Engineer: The target is a bacterial 5-oxoprolinase subunit B family protein.

Target sequence: MAVVYDGPDLAEVAGQTGLSEAEVVAAHTATPWRVAFGGFAPGFAYLVGGDPRLRVPRRAEPRTTVPAGSVGLAGEFSGVYPRASPGGWQLIGRTDVVLWDLDREPPALLAAGATVRFVAVPA

Starting nanobody: QVQLQESGGGLVQAGGSLRLSCAASGNLSNFVFMGWYRQAPGKERELVAGILSDDYLEYADSVKGRFTISRDNAKNTVYLQMNSLKPEDTAVYYCAVLLRSPRDRSKIKDYWGQGTQVTVSS

Predicted structure:
């Protein structure tokens, strides 16, 4: 999954983890993530198995609107917002990949048990 | 090895309440998720409520404000308090626990109860 790592919380995540922003990106991309279960919205998947250094709390004050395609971290999880919605995940990047598409079979891109590898791409 | 046993289901009138319990055997300290799914006849199994490893509580939109998930670590038990029940809540309710494998942290093992029937009459 191609990701532009220009998320508004990338610097804050770096500070909380003791990593540089480049090291956060390297940690997020270096290992595959696995879909553990589906979440609160169609196409949302909770991803596990990433680098344990990337464990960060949810935002104390959630955003009223998180854009579709936002890539986030919360606790031991990573995930991608399939639609614009309120949310408290710390946002490290964005993707143009469509996570829920009724014209696709199955509609969800990320099914339980699937593996996801993130790849950093320029803006 | 984890075993899960649900209890507390039954027949209830619309507007009533039920409390489901899920007693677990075994160590749940490495859980990723614990909670409840339901399946109505002819429908896919759907998430109802869950407790995540960071203690975040997740609810399906259809149950927010009516259902409350909780746990008692001393009893190794997960609860679902269901209030203001509607006929649409009629389903078999399954307790589920997802654990991270101690030997391979990327592997998730899922454990399911046998299910308990909840029937809400109009």
């Amino acid at each position: 999954m191609a990701v532009v790592y220009d998320g508004p919380d990338l610097a804050e995540v770096a500070g909380q983890t003791g990593l540089s922003e480049a090291e956060v990106v390297a940690a997020h991309t270096a290992t595959p993530w696995r879909v553990a279960f589906g979440g609160f919205a169609p196409g949302f998947a909770y991803l596990v198995g990433g680098d344990p250094r990337l464990r960060v709390p949810r935002r104390a004050e959630p955003r009223t609107t998180v854009p579709a395609g936002s890539v986030g971290l919360a606790g031991e999880f990573s995930g991608v917002y399939p639609r614009a919605s309120p949310g408290g995940w710390q946002l490290i990047g964005r993707t143009d990949v469509v996570l829920w598409d009724l014209d696709r079979e199955p509609p969800a891109l990320l099914a339980a048990g699937a593996t996801v590898r993130f790849v950093a791409v320029p803006a | 090895q984890v075993q899960l046993q649900e209890s507390g289901g039954g027949l209830v009138q619309a507007g009533g309440s039920l409390r489901l319990s899920c007693a677990a055997s075994g160590n749940l300290s490495n859980f990723v998720f614990m909670g409840w799914y339901r399946q109505a006849p002819g429908k896919e199994r759907e998430l109802v409520a869950g407790i995540l490893s960071d203690d975040y509580l997740e609810y399906a939109d259809s149950v927010k404000g009516r259902f409350t998930i909780s746990r008692d670590n001393a009893k190794n038990t997960v609860y679902l308090q269901m209030n203001s029940l509607k006929p649409e809540d009629t389903a078999v309710y399954y307790c589920a626990v997802l654990l991270r494998s101690p030997r391979d942290r990327s592997k998730i093992k899922d454990y399911w109860g046998q299910g308990t029937q909840v029937t809400v009459s109009s």

Analyst: Every structure and binding effect here is computed rather than measured.

Engineer: Numbering sequentially along each chain, what does L98K in the binder's CDR3 do?

Analyst: It is predicted to bind better and becomes the parent. Leucine rests against target A36 and F37, while lysine keeps only F37. Its long hydrocarbon stem can plausibly cover an aromatic ring while the charged tip stays in water, though the contacts alone don't explain the gain.

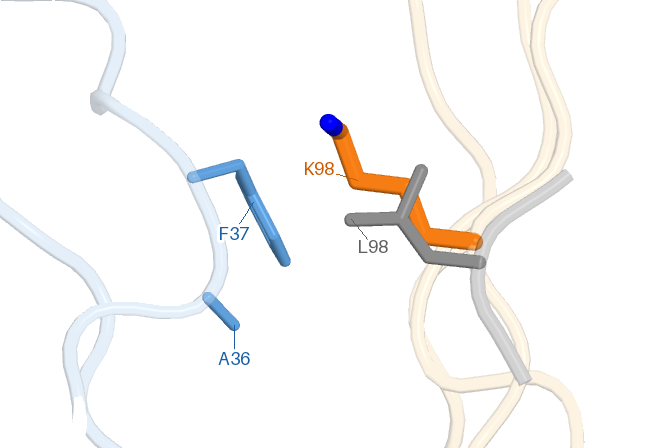
Binder L98K beside target A36 and F37, with the old side chain gray, the new one orange and target residues blue. Here and below, any dashes link polar atoms that lie close in one sampled model; a bond that most other predictions lack is treated as absent in the text.

Engineer: What about F33L in CDR1 with K107R in CDR3?

Analyst: The pair is computed to be favorable, and both carry forward. Leucine meets target F37, as phenylalanine does. Binder K107 only grazes target R34, R107 has no lasting contact, and the backbone hydrogen bond from binder S106 to R34 disappears. Leucine may fit F37 more comfortably, but neither replacement can be credited alone.

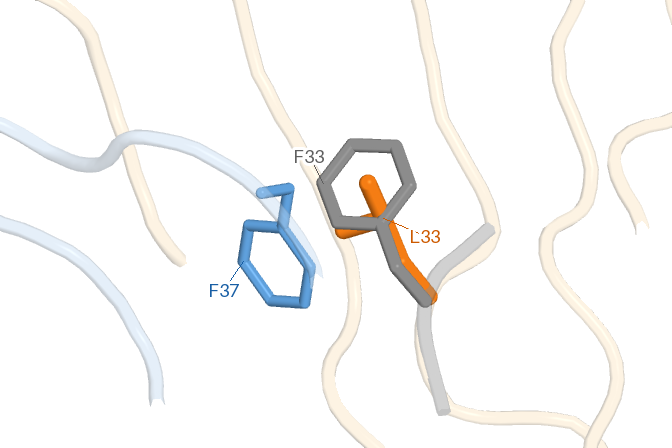
Binder F33L beside target F37.

Engineer: How does S53Y in CDR2 fare?

Analyst: It is a far poorer predicted binder, so serine stays. S53 hydrogen-bonds to target E76, whereas the tyrosine variant cannot be placed reliably on the target. Both side chains carry a hydroxyl, but tyrosine holds it much farther out on a bulky ring, probably beyond where E76 can use it.

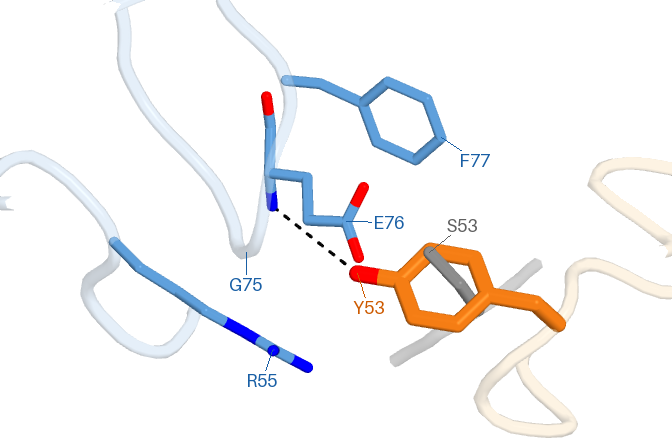
Binder S53Y with target R55, G75, E76 and F77.

Engineer: And L33H in CDR1?

Analyst: That is expected to hurt badly, and the parent keeps leucine. Histidine still lies against target F37, so the difference may be chemical. Its polar ring is costlier to take out of water than leucine or phenylalanine, and F37 offers no ordinary hydrogen bond in return.

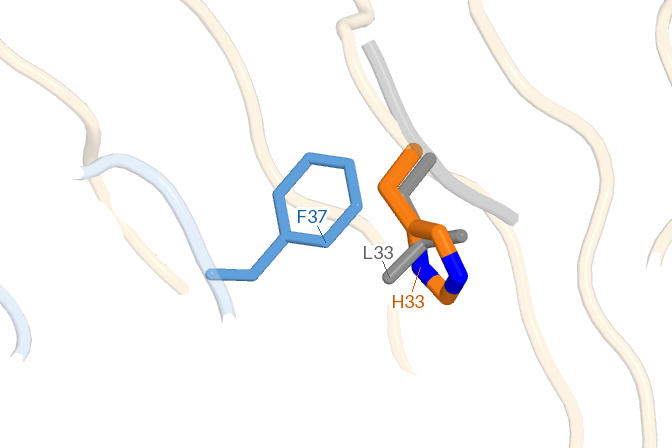
Binder L33H beside target F37.

Engineer: What happens next door, with V32W?

Analyst: The variant is predicted to bind worse and is set aside. Tryptophan keeps valine's contact with target F77, reaches target V48 and hydrogen-bonds to target E76. However, binder S53 loses its own bond to E76, binder I108 shifts from target V48 to R34, and binder R100 moves away from target R55. The large ring seems to gain its contacts at its neighbors' expense.

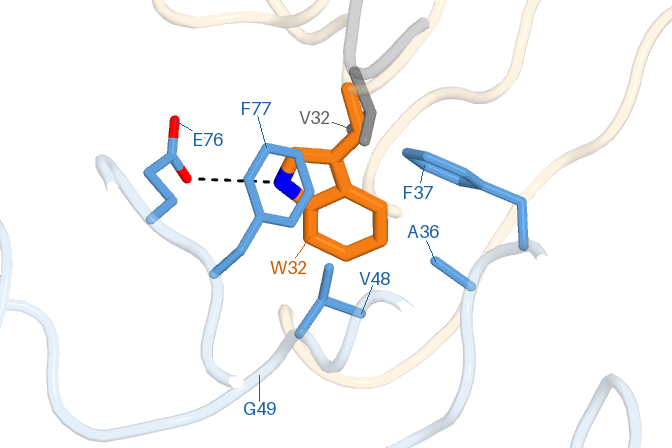
Binder V32W with target residues including V48, E76 and F77.

Engineer: Suppose Y56D and Y59V go into CDR2 together?

Analyst: They are computed to be unfavorable, so both tyrosines remain. Binder Y56 leans on target R58, and aspartate keeps that contact while adding a salt bridge. Binder position 59 hardly reaches target F40 either way, and binder E58 gains packing against target Y46. A new charge pair may not repay the loss of an aromatic face, although either replacement could be responsible.

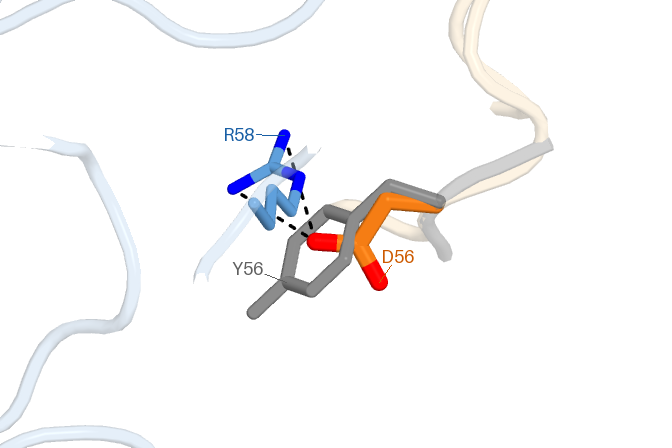
Binder Y56D beside target R58.

Engineer: What does L52I in CDR2 do?

Analyst: It is predicted to bind far worse, and leucine stays. L52 nestles among target F37, Y46 and F77, while the isoleucine variant has no dependable bound arrangement. The two residues match in size and are both hydrophobic, so shape is the likely issue: isoleucine branches right beside the backbone.

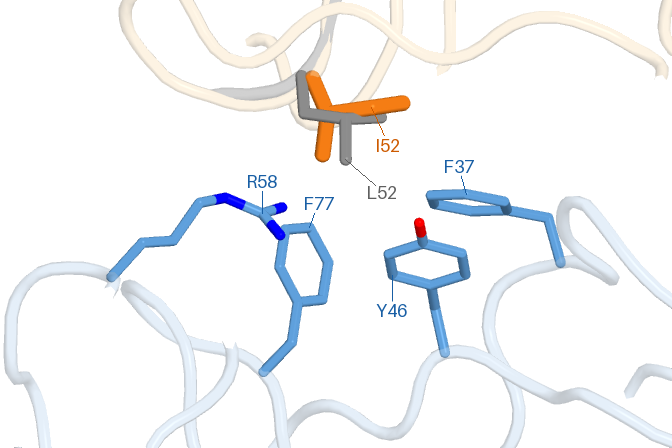
Binder L52I overlaid on the parent's pose, with target F37, Y46, R58 and F77.

Engineer: How about L33P in CDR1 plus R100F in CDR3?

Analyst: This is a much poorer predicted binder, and neither is kept. In the parent, L33 touches target F37, and R100 forms a salt bridge with target E76 while close to the positive target R55. The variant's placement is uncertain. Proline may distort the backbone and phenylalanine cannot form a salt bridge, but their effects can't be separated.

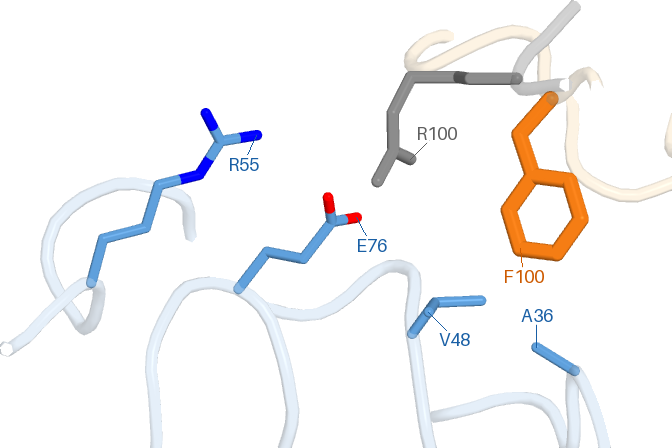
Binder R100F overlaid on the parent's pose, with target A36, V48, R55 and E76.

Engineer: And L52Y in CDR2 with R100S in CDR3?

Analyst: Together they are expected to hurt greatly, leaving the parent unchanged. No trustworthy pose emerges. Tyrosine may crowd the aromatic cluster of target F37, Y46 and F77, while serine gives up arginine's salt bridge to target E76 and offers little packing surface in exchange.

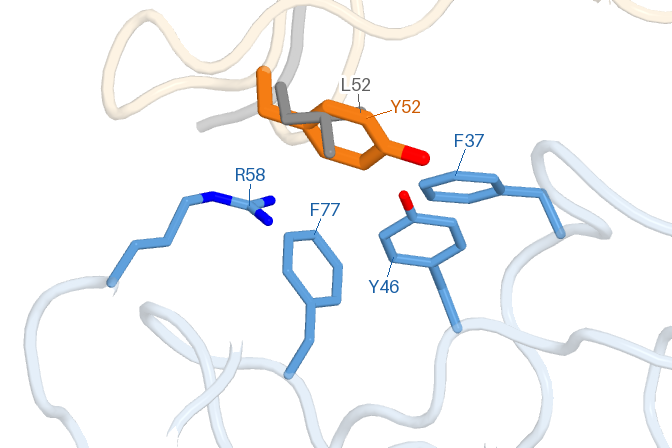
Binder L52Y overlaid on the parent's pose, with target F37, Y46, R58 and F77.

Engineer: What comes of L33V in CDR1 and K98V in CDR3?

Analyst: The combination is computed to be strongly unfavorable and is dropped. V33 still meets target F37, but V98 loses lysine's contact with that ring and only brushes target A36. Binder E58 gains packing on target Y46. Two shorter side chains probably cover F37 less well, though each one's share is unknown.

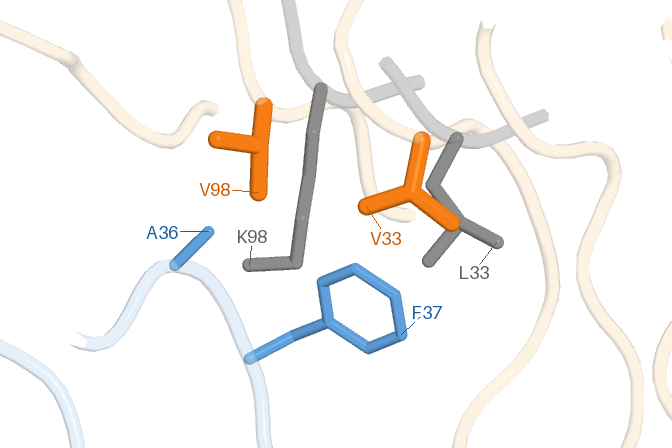
Binder L33V and K98V with target A36 and F37.

Engineer: What about Y59R in CDR2 alongside R105N in CDR3?

Analyst: That variant is predicted to bind much worse, so the parent stands. Binder position 59 remains at the fringe of target F40. Binder R105, despite lying near target R55, hydrogen-bonds to the backbone of target G50 and rests on target P52; asparagine merely skims target G49. Binder S106 regains its backbone bond to target R34. Losing arginine's reach is a plausible cause, but Y59R may contribute.

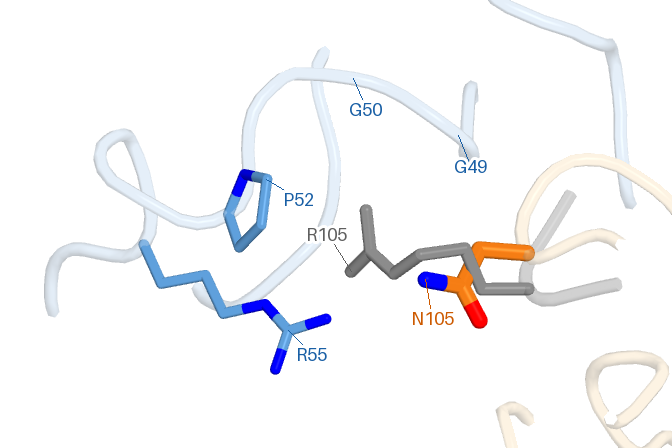
Binder R105N with target G49, G50, P52 and R55.

Engineer: How do E58G in CDR2 and S106G in CDR3 fare?

Analyst: They give a better predicted binder, which becomes the parent. Binder E58 lies against target F40 and hydrogen-bonds to target Y46, whereas glycine scarcely touches F40. Binder position 106 stays in marginal contact with target R34, V48 and G49. These contacts don't explain the gain. Removing a partly buried charge or freeing the backbone might, but neither replacement is seen alone.

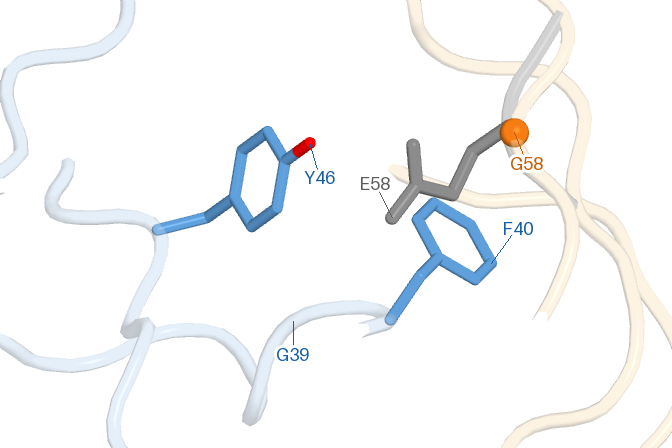
Binder E58G with target G39, F40 and Y46.

Engineer: What if CDR2 takes S53D and Y59F?

Analyst: They are expected to hurt severely, and neither carries forward. The parent's S53 hydrogen-bonds to target E76 and its Y59 just grazes target F40, while the variant has no reliable placement. Aspartate would put a negative charge beside E76, making repulsion a reasonable suspect without clearing Y59F.

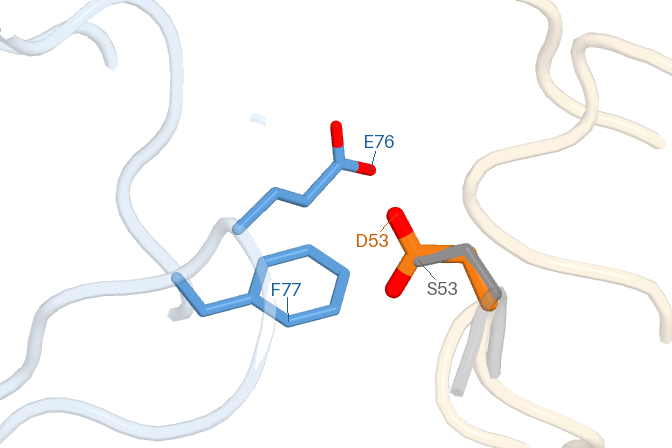
Binder S53D overlaid on the parent's pose, with target E76 and F77.

Engineer: And G58P in CDR2?

Analyst: Proline is computed to be highly unfavorable, so glycine stays. It actually packs against target F40, which glycine hardly reaches. Its ring also restricts the backbone and removes an amide hydrogen, which may cost more than the contact provides.

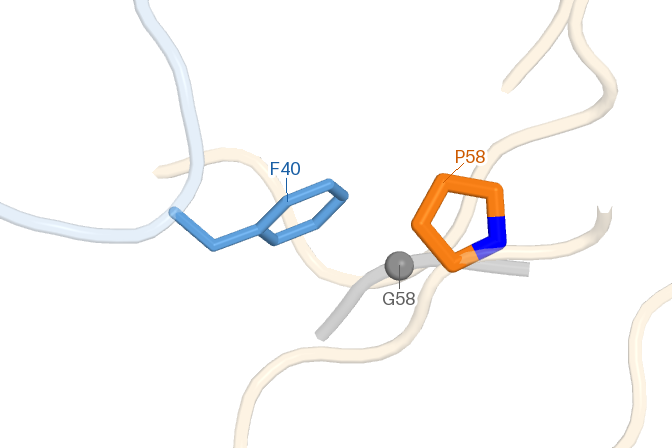
Binder G58P beside target F40.

Engineer: What does L52Y in CDR2 do by itself?

Analyst: It is predicted to bind far worse, and leucine is retained. Tyrosine keeps the contacts with target F37, Y46 and F77 and adds a hydrogen bond to Y46, while binder A60 now meets target F40. The added contacts don't account for the loss. Taken with L52I, it suggests a site closely matched to leucine's shape.

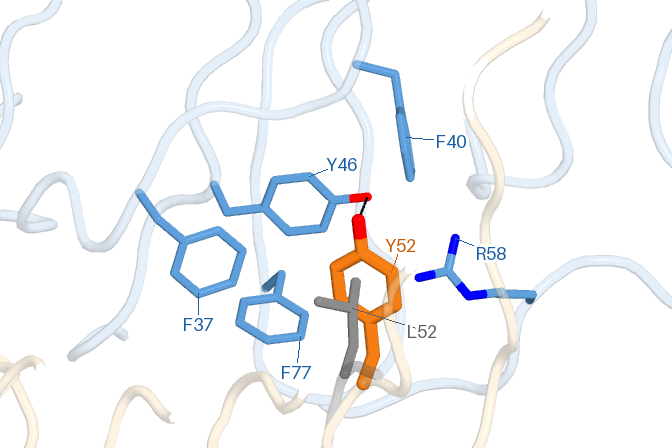
Binder L52Y with target F37, F40, Y46, R58 and F77.

Engineer: How about D54Q with G58I, both in CDR2?

Analyst: The result is a far poorer predicted binder and is discarded. In the parent, D54 forms a salt bridge with target R58, and G58 sits at the edge of target F40. The variant's binding geometry is unresolved. Neutral glutamine forfeits the charge pair, and isoleucine adds bulk where there was none; either could matter.

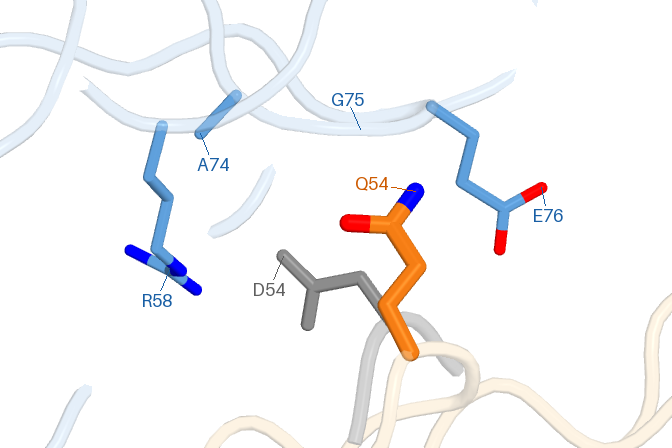
Binder D54Q overlaid on the parent's pose, with target R58, A74, G75 and E76.

Engineer: What happens with R100Y in CDR3?

Analyst: It is expected to help and is kept. Arginine pairs with target E76 but also sits near the like charge of target R55. Tyrosine gives up both and settles against target V48 and G49. Binder I108 leaves V48, and binder framework residue L47 gains contact with target G39. Less repulsion and new packing apparently outweigh the salt bridge. The earlier phenylalanine and serine came with other replacements, so their individual effects here are unknown.

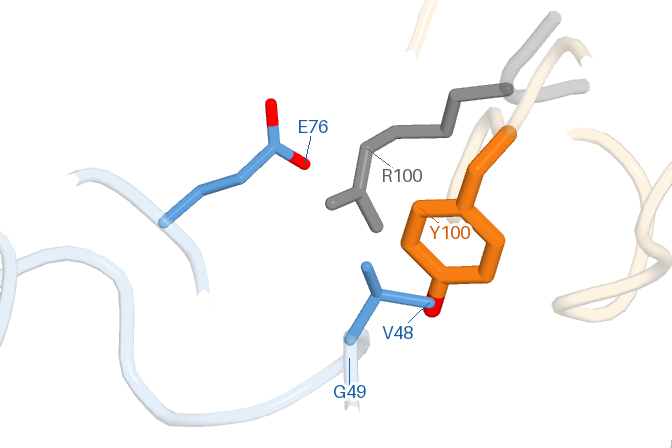
Binder R100Y with target V48, G49 and E76.

Engineer: Which design is best overall?

Analyst: The one carrying F33L, E58G, L98K, R100Y, S106G and K107R. It is predicted to bind far better than the starting nanobody, with a confidently modelled interface.

Final sequence: QVQLQESGGGLVQAGGSLRLSCAASGNLSNFVLMGWYRQAPGKERELVAGILSDDYLGYADSVKGRFTISRDNAKNTVYLQMNSLKPEDTAVYYCAVKLYSPRDRGRIKDYWGQGTQVTVSS

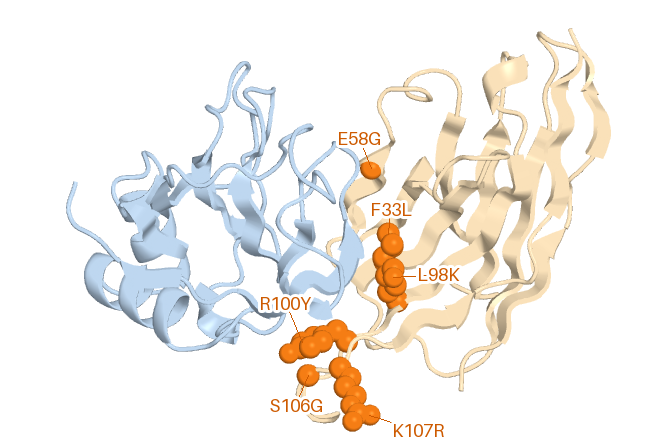
The whole final complex, with the target pale blue, the binder pale orange and side chains that differ from the start as orange spheres.

Engineer: What does this target want from a binder?

Analyst: The predictions favor closely fitted hydrocarbon against its aromatic patch of F37, F40, Y46 and F77. Binder L52 lies at the center, with V32, L33, L47 and K98 also gathered around target F37. Leucine is preferred at 52 and suits 33, valine beats tryptophan at 32, and lysine beats leucine at 98.

Around that patch, they favor a small hydrogen-bonding serine at binder 53 for target E76, and a neutral tyrosine at binder 100 over target V48 and G49. On evidence from paired replacements only, they also favor the binder's acidic D54 and aromatic Y56 facing target R58, its long R105, and glycines at its positions 58 and 106. The backbone of G106 bonds to target R34 in the final model.

They argue against beta branching or extra bulk at binder 52, a large or probably an acidic residue at 53, a polar ring at 33 and proline at 58. Added contacts alone are a poor guide, since several variants gain a hydrogen bond or salt bridge and are still predicted to bind worse.